# Antibody Fv design against a DUF4248 protein

Target, a DUF4248 domain-containing protein from Bacteroidota: MLQDEEAYKVKAYYKYELAKMYNVCTKTFSTWIHMYIGELQQFGYTRHTKLLRPEIVRFLFERLGEP

Starting Fv, with its heavy (H:) and light (L:) chains each numbered sequentially: VH: QVQLVQSGAEVKKPGSSVKVSCKASGGTFNNGRVSWVRQAPGQGLEWMGWIIVVVGFTNYAQKFQGRVIITADESSNTAYMELNSLKSEDTAVYYCAKAVPDYDSSYGGYFTEFLAIWGQGTMVTVSS VL: DIVLTQTPLSLPVSLGDQASISCRSSQSLLLSGGITYLHWYLQKPGQSPKLLIYKVSNRFSGVPDRFSGSGSGTDFTLKISRVEAEDLGVYFCSQRGYGARTTFGAGTKLELK

In silico complex, binder last:
């Protein structure tokens, strides 16, 4: 749904929503972003974080590219 | 500014494979995607696929699915495009291109990328 | 896939002329938020493509202001107010679709009469 109809706005997303945007399952997406765990922790991320704040989303878009 | 330098021209026989390299210098290789676009002599541009460099995730145009393999090596800042089972119709200049992000931070703006940085092209000639 | 149709395929001009190139898409490129990912490239002879215009009307860095883009929905136009010798070459429109899949128009060759 998000992939088909919207431009990718930098806003808060649940991790599972970003996973859908990249067309991967949430487990795969978590593996991808945990490559940056050191930087993510500076934004307050933990492995239990489900809702990703806009600053984390922008960081991830810059690293992974647009979904 | 990132620069993309591609491997040299190749002459190949039908049925063989080619692997074109694309080395990045002067910037960040690991961010975003590298895309591959080809152009047959006197023809337009044809998108082949991309790779999300840091995770190795790929997407291929349907026409090339099953024949193209796009990879990246972070340690050497190099992306590769391999095209198998070559035919004379595959004679073309092959370009790599790197996406440049476009983002407006006001009101949490939109993020996208466009192909602003292109390699010099690699001529691949397929003939017997 | 979305098809981009460019007209004309060949555009003979004299230096100093105004030039206008059309790109028509098979379906609307308008996304929510009013965003359209329609871009224009110039490929000079023997060179790789160069980005000119992104998101319909935005000039890329270093592109002269004689280049302008306009349009919406399915119909898009690139204009050159006064053609210079360095503007000769093939112009491509492109669009970014679902899954960051790109398609290109067939190109418009801008050439001297």
């Amino acid at each position: 749904m998000l992939q088909d109809e919207e431009a990718y706005k930098v806003k808060a997303y649940y991790k599972y929503e970003l996973a859908k945007m990249y067309n991967v399952c949430t487990k795969t997406f978590s593996t991808w972003i945990h490559m940056y765990i050191g930087e993510l922790q500076q934004f307050g991320y933990t492995r239990h974080t489900k809702l990703l704040r806009p600053e984390i989303v922008r960081f991830l878009f810059e690293r992974l590219g647009e979904p | 500014q990132v620069q993309l330098v591609q491997s040299g021209a190749e002459v190949k026989k039908p049925g063989s494979s080619v692997k074109v390299s694309c080395k990045a210098s002067g910037g960040t290789f690991n961010n975003g995607r590298v895309s591959w676009v080809r152009q047959a002599p006197g023809q337009g541009l044809e998108w082949m696929g991309w790779i999300i460099v840091v995770v190795g995730f790929t997407n291929y145009a349907q026409k090339f699915q099953g024949r193209v393999i796009i990879t990246a090596d972070e340690s050497s800042n190099t992306a590769y495009m391999e095209l198998n089972s070559l035919k004379s119709e595959d004679t073309a200049v092959y370009y790599c291109a790197k996406a440049v992000p476009d983002y407006d931070s006001s009101y949490g703006g939109y993020f996208t990328e466009f192909l602003a940085i292109w390699g010099q092209g690699t001529m691949v000639t397929v003939s017997s | 896939d979305i098809v981009l149709t460019q007209t004309p395929l060949s555009l003979p001009v004299s230096l100093g002329d105004q030039a206008s190139i059309s790109c028509r898409s098979s379906q609307s490129l308008l996304l929510s938020g009013g965003i359209t990912y329609l871009h224009w490239y110039l490929q000079k002879p023997g060179q790789s493509p160069k980005l000119l215009i992104y998101k319909v009307s935005n000039r890329f860095s270093g592109v002269p202001d004689r280049f302008s883009g306009s349009g919406s929905g399915t119909d898009f136009t690139l204009k050159i107010s006064r053609v210079e010798a360095e503007d000769l070459g093939v112009y491509f429109c492109s669009q970014r679709g679902y899954g960051a899949r790109t398609t290109f128009g067939a190109g418009t060759k801008l050439e001297l009469k």

All structures were generated by a model, and the effects on binding were predicted from them rather than measured.

## CDR-H2, CDR-H3 and CDR-L3

Round 1 applied H:I52V + L:Y98L to the starting Fv, the first template, and came out behind in the prediction. In CDR-H2, the shorter valine still reached target L64 but lost Y22 (unprefixed residues are the target's). In CDR-L3, leucine gave up the tyrosine's contacts with Q3 and D4. Either loss could have contributed.

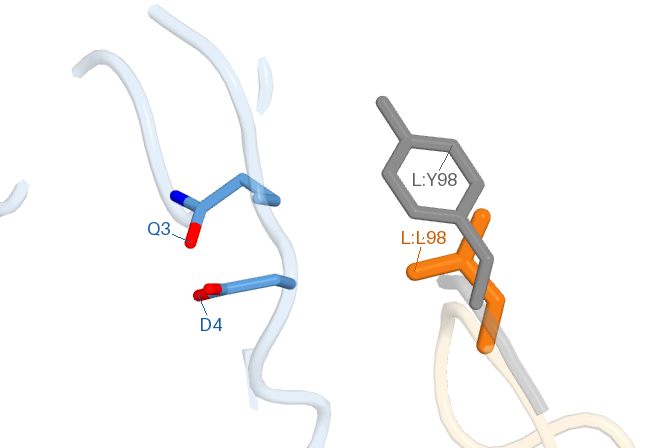
L:Y98L near Q3 and D4, with the old side chain gray, the new one orange and target residues blue. Throughout, dashed lines are the polar contacts of just the one model drawn; the discussion ignores those that don't recur across predictions.

In round 2, H:Y103G + H:E113D gave a large predicted loss. Within CDR-H3, H:Y103 had rested against V10 and R58, while H:E113 had touched G65 and hydrogen-bonded to the E66 backbone. Removing the ring and shortening the acid may have undermined both sites, but the variant could not be placed reliably.

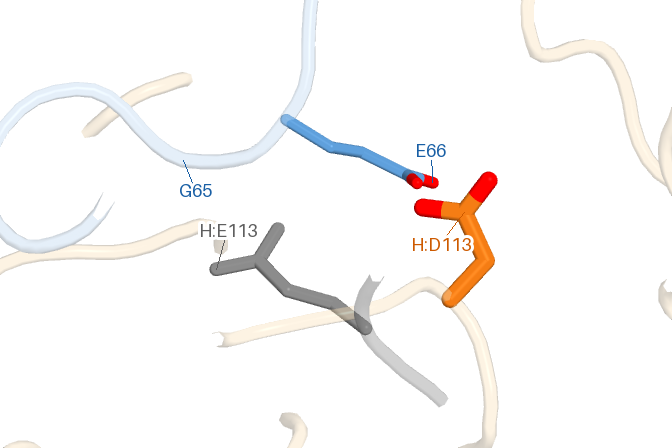
H:E113D near G65 and E66, laid onto the template's pose.

With H:F57P + H:Y103V in round 3, the modelled interaction got much weaker. The edits removed the CDR-H2 ring lying against V24 and W32 and the CDR-H3 ring beside V10 and R58. Proline may also have distorted its loop, though there was no dependable pose to check.

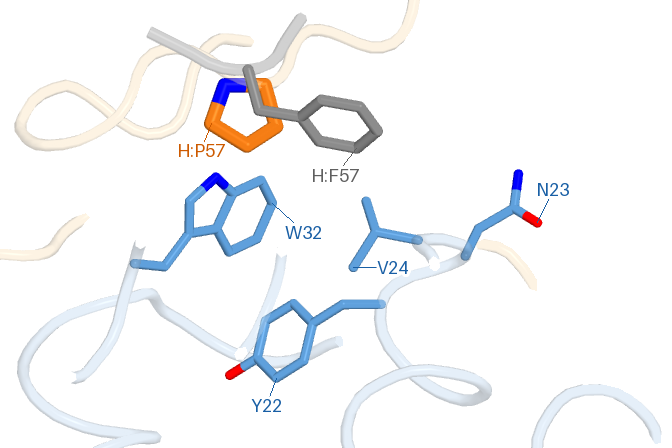
H:F57P near Y22, V24 and W32, laid onto the template's pose.

Round 4, H:I52F + H:Y110W, was expected to reduce affinity sharply. H:I52 had fitted against Y22 and L64, and H:Y110 of CDR-H3 against A7 and K9. Both replacements were bulkier, so crowding was plausible, but the binding geometry remained uncertain.

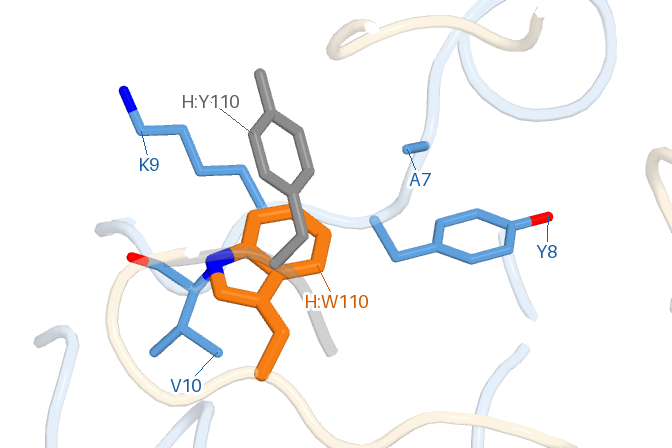
H:Y110W beside target residues A7 to V10, laid onto the template's pose.

H:E113D + L:Y98S brought a predicted loss in round 5. Aspartate, one methylene shorter than glutamate, did not hold G65 or the E66 backbone, and serine left Q3 and D4 to graze N23. The pose shifted, adding contacts such as H:V55 with M35 but breaking the backbone hydrogen bond between H:G109 and V10.

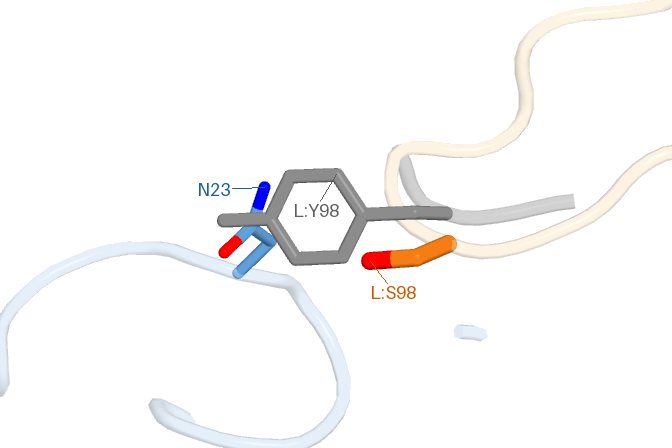
L:Y98S near N23, with the template laid onto the new pose.

## CDR-H1, CDR-L1 and neighboring CDR-H3 residues

Round 6 tried H:N31R + H:Y110E, which came out far behind in the prediction. H:N31 of CDR-H1 had only brushed E62 and R63, whereas H:Y110 had covered A7 and K9. The new charges might have paired with E62 and K9, yet no convincing complex emerged. Losing the ring may have outweighed any attraction.

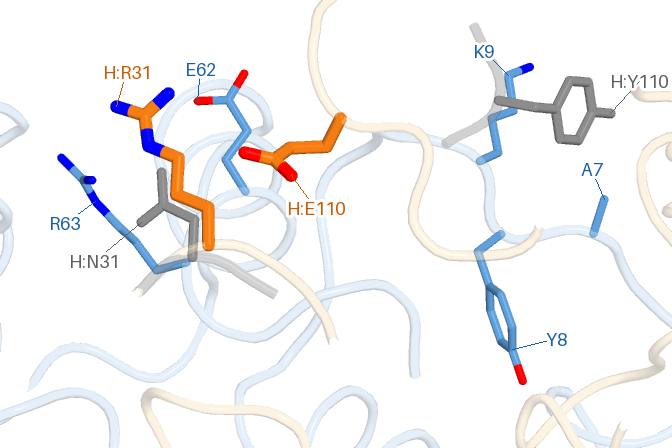
H:N31R + H:Y110E with A7, K9, E62 and R63, laid onto the template's pose.

The modelled interaction got weaker with H:R33P + H:Y107K in round 7. Proline could not replace the hydrogen bond from H:R33 to the E66 backbone. The Fv adopted a different pose, with H:K107 of CDR-H3 skimming G38 and Q42, whereas the tyrosine had been near K9.

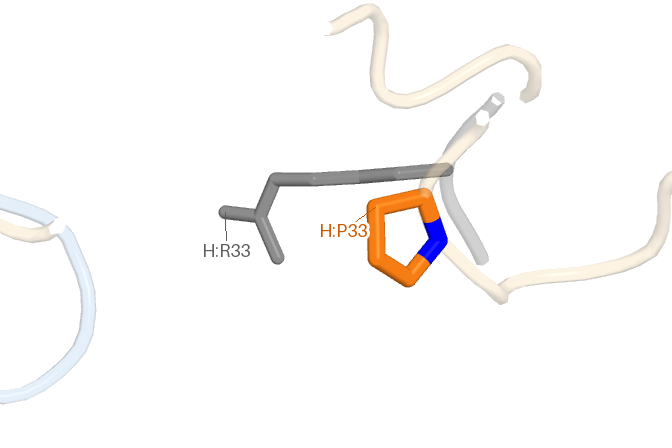
H:R33P, with the template laid onto the new pose and no target residue close enough to draw.

Round 8 tried H:N31T + L:Y37R, which gave a predicted gain and became the template. Threonine settled against R63, which asparagine had only brushed. In CDR-L1, tyrosine had leaned on A7, while arginine hydrogen-bonded to the E6 backbone and formed a salt bridge with E66. A long, positive side chain plausibly suited this acidic patch, although neither edit was tested alone. Nearby, L:S32 and L:R96 gained hydrogen bonds to the target backbone, and H:T112 traded its hydrogen bond with E66 for packing.

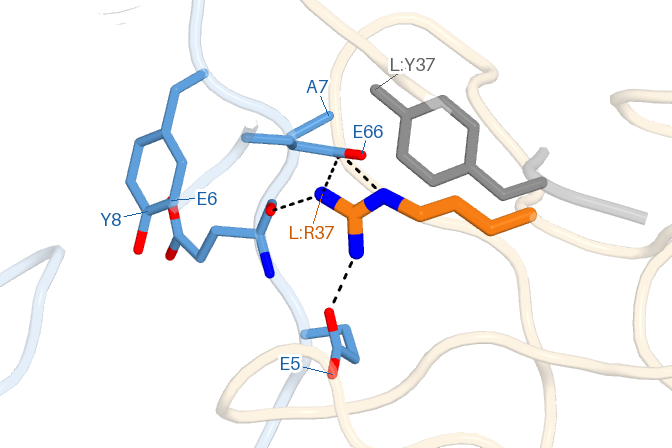
L:Y37R among E5, E6, A7, Y8 and E66.

In round 9, L:L31F + L:R37G was expected to reduce affinity greatly. Phenylalanine lay against E5 and E6 instead of the leucine's E6 and A7. Glycine abandoned both the E66 salt bridge and the bond to the E6 backbone, consistent with an important role for L:R37.

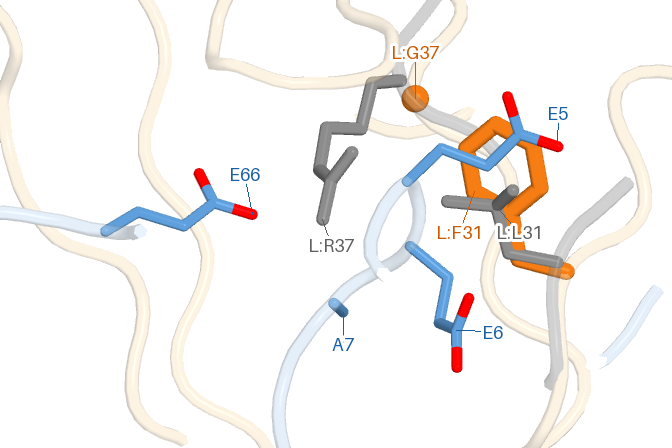
L:L31F + L:R37G near E5, E6, A7 and E66.

H:Y107S + H:T112Y fell far behind in the prediction in round 10. Neither H:Y107 nor its replacement had a stable partner. H:T112 had sat snugly against E66, but tyrosine hardly met it, and L:R37 lost its bond to E6. The ring may have been too large for this site.

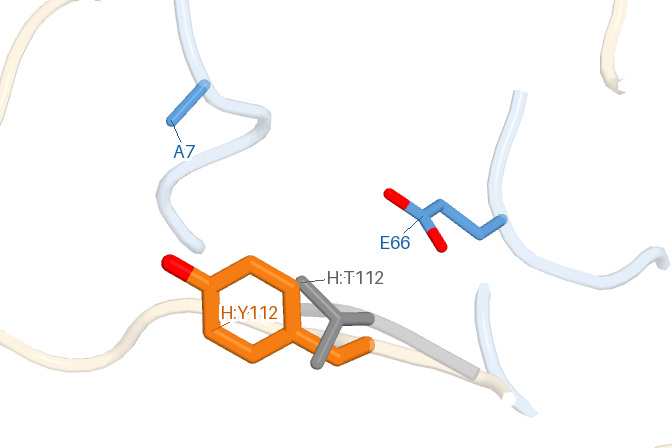
H:T112Y near A7 and E66.

Round 11, H:T31N + H:R33K, produced a large predicted loss. It removed the threonine against R63 and the arginine bonded to the E66 backbone. Lysine kept the charge but lacked arginine's broad hydrogen-bonding group. Without a trustworthy pose, that explanation stayed tentative.

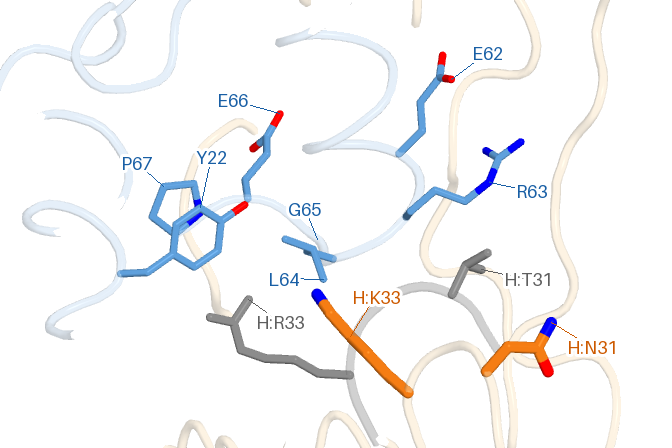
H:T31N + H:R33K with Y22 and target residues E62 to P67.

## Around target E66 and W32

The modelled interaction became much weaker with H:E113R + L:Y98E in round 12. Arginine replaced a like-charge pairing with a salt bridge to E66, but its hydrogen bond went to the backbone of E62 instead of E66. L:E98 lost the tyrosine's Q3 contact and put a negative charge beside D4. That repulsion, the lost backbone bonding or both may have outweighed the new bridge.

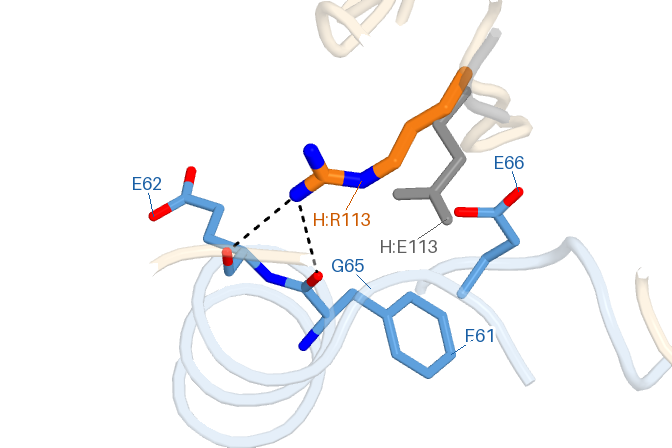
H:E113R near F61, E62, G65 and E66.

Round 13, H:F57K + L:Y98R, was expected to enhance affinity, and both edits entered the template. Lysine preserved the phenylalanine's contacts with V24 and W32, presumably through its hydrocarbon stem. L:R98 only grazed Q3 and E6, where tyrosine had rested on Q3. The contacts did not explain the gain, though added positive charge near the target's acidic N-terminal stretch may have helped.

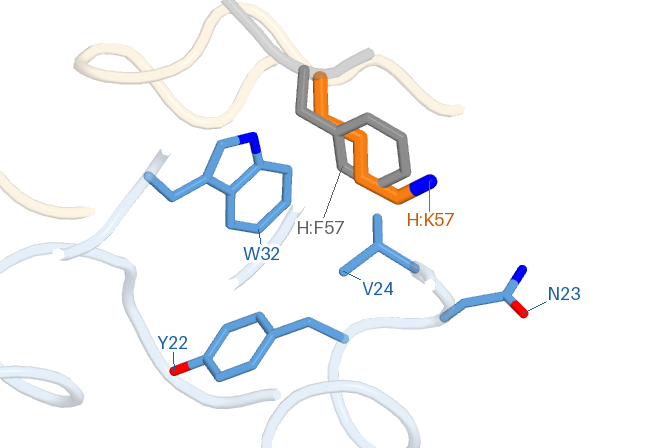
H:F57K near Y22, N23, V24 and W32.

In round 14, H:E113D + L:L31G came out far behind in the prediction. Aspartate lost the glutamate's packing with G65 and E66 and its hydrogen bonding to E66, yet kept the unfavorable charge nearby. Glycine in CDR-L1 gave up the leucine's contact with A7. H:Y107 also moved from P54 and E55 to A7 and K9, suggesting a rearranged CDR-H3.

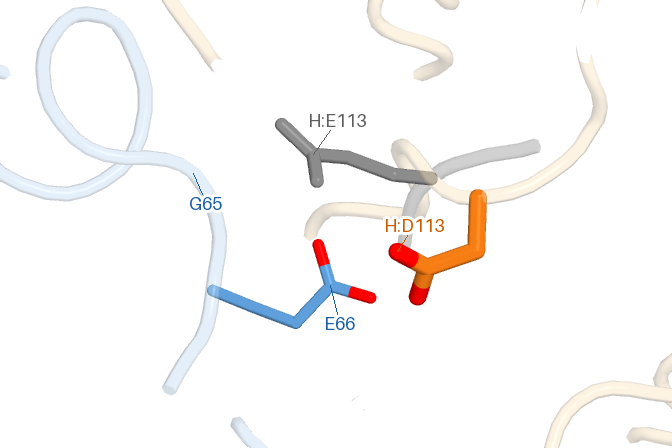
H:E113D beside G65 and E66.

A large predicted loss followed H:F111Y + H:T112Y in round 15. H:Y111 kept the backbone bond with Y8 and the ring contacts with F61, E62 and E66, and added a hydrogen bond to the F61 backbone. H:Y112 again made only glancing contact with E66. The parallel with round 10 made H:T112Y the likelier cause.

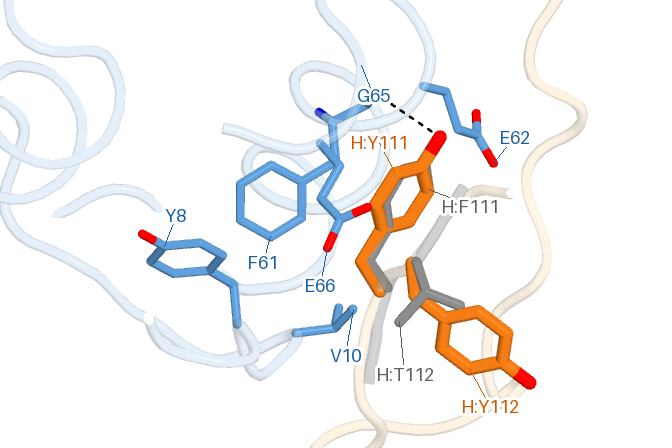
H:F111Y + H:T112Y with Y8, F61, E62 and E66.

Round 16 introduced H:E113Q + L:R96N, and the modelled interaction weakened greatly. Glutamine removed the charge conflict with E66 but sat loosely, without the glutamate's hydrogen bonding. In CDR-L3, asparagine hydrogen-bonded to E66 but lost the arginine's salt bridge and its bond to the P67 backbone. Any relief of repulsion apparently failed to cover these losses.

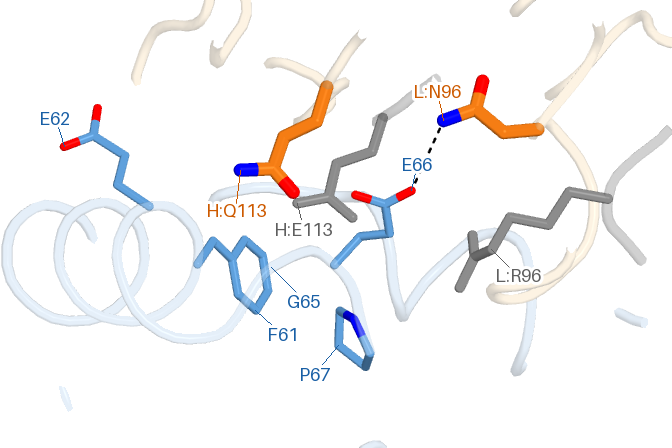
H:E113Q + L:R96N near F61, E62, G65, E66 and P67.

H:V55W + H:K57W, in round 17, was expected to reduce affinity substantially. H:V55 had nestled against W32 and L64, and H:K57 against V24 and W32. Although this patch was hydrophobic, paired tryptophans may have overfilled it. No reliable pose was obtained.

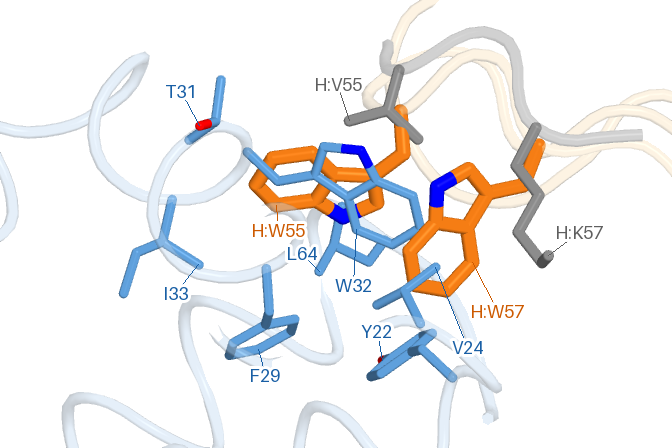
H:V55W + H:K57W near Y22, V24, W32 and L64, laid onto the template's pose.

## CDR-L1 and the base of CDR-H3

In round 18, H:A116G + L:L31G came out ahead in the prediction and was kept. Neither H:A116 nor its replacement engaged the target steadily. L:G31 lost the leucine's A7 contact and just brushed E5, while L:S32 exchanged its hydrogen bond to the A7 backbone for packing against that residue. These contacts offered no clear explanation, though glycine may have let the loops settle differently. Since round 14 also included L:L31G, the result pointed to H:E113D as the likelier liability there.

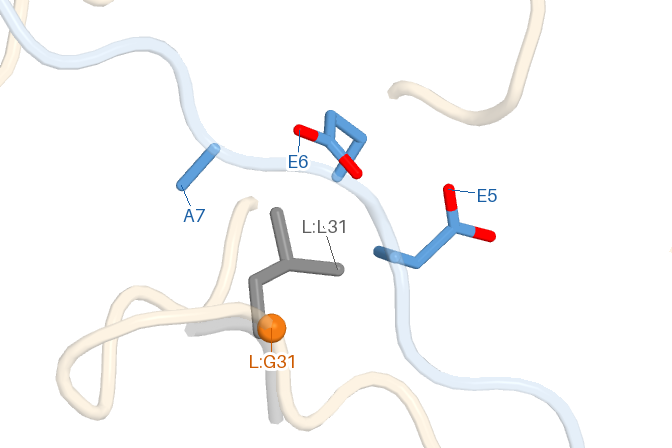
L:L31G near E5, E6 and A7.

## The whole interface

The best design carried H:N31T + H:F57K + H:A116G + L:L31G + L:Y37R + L:Y98R. It came out far ahead of the starting Fv in the prediction, with a confidently modelled interface.

Its sequence: VH: QVQLVQSGAEVKKPGSSVKVSCKASGGTFNTGRVSWVRQAPGQGLEWMGWIIVVVGKTNYAQKFQGRVIITADESSNTAYMELNSLKSEDTAVYYCAKAVPDYDSSYGGYFTEFLGIWGQGTMVTVSS VL: DIVLTQTPLSLPVSLGDQASISCRSSQSLLGSGGITRLHWYLQKPGQSPKLLIYKVSNRFSGVPDRFSGSGSGTDFTLKISRVEAEDLGVYFCSQRGRGARTTFGAGTKLELK

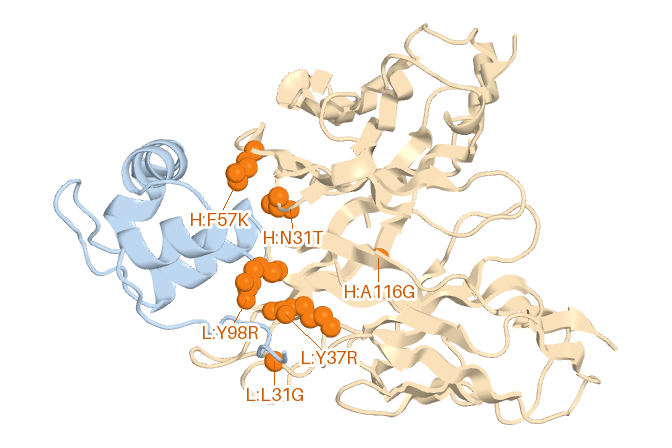
The final complex, with the target pale blue, the binder pale orange and side chains that differ from the start as orange spheres.

The predictions favored a binder that surrounded target E66. Arginines at L:37 and L:96 supplied salt bridges, H:R33 and H:E113 bonded to its backbone, and the compact H:T112 fitted alongside. Glutamate remained the preferred residue at H:113 despite its charge, since every variant carrying aspartate, glutamine or arginine there fell behind.

The favored design also paired the CDR-H3 backbone with Y8 and V10. It kept aromatic rings at H:103 against R58, at H:110 along A7 to K9, and at H:111 against F61 and E62. Threonine at H:31 met R63. Moderately sized aliphatic residues at H:52 and H:55 covered Y22, W32 and L64, while lysine served at H:57. At the rim, glycine at L:31 and arginine at L:98 were compatible with predicted gains.

All edits came in pairs, so these individual preferences were inferences. With that limit, the predictions argued against removing the arginines around E66, replacing H:E113, stripping the CDR-H3 rings at H:103 or H:110, placing an acid beside D4, putting proline at H:33 or H:57, and adding bulky rings at H:52, H:55 or H:112.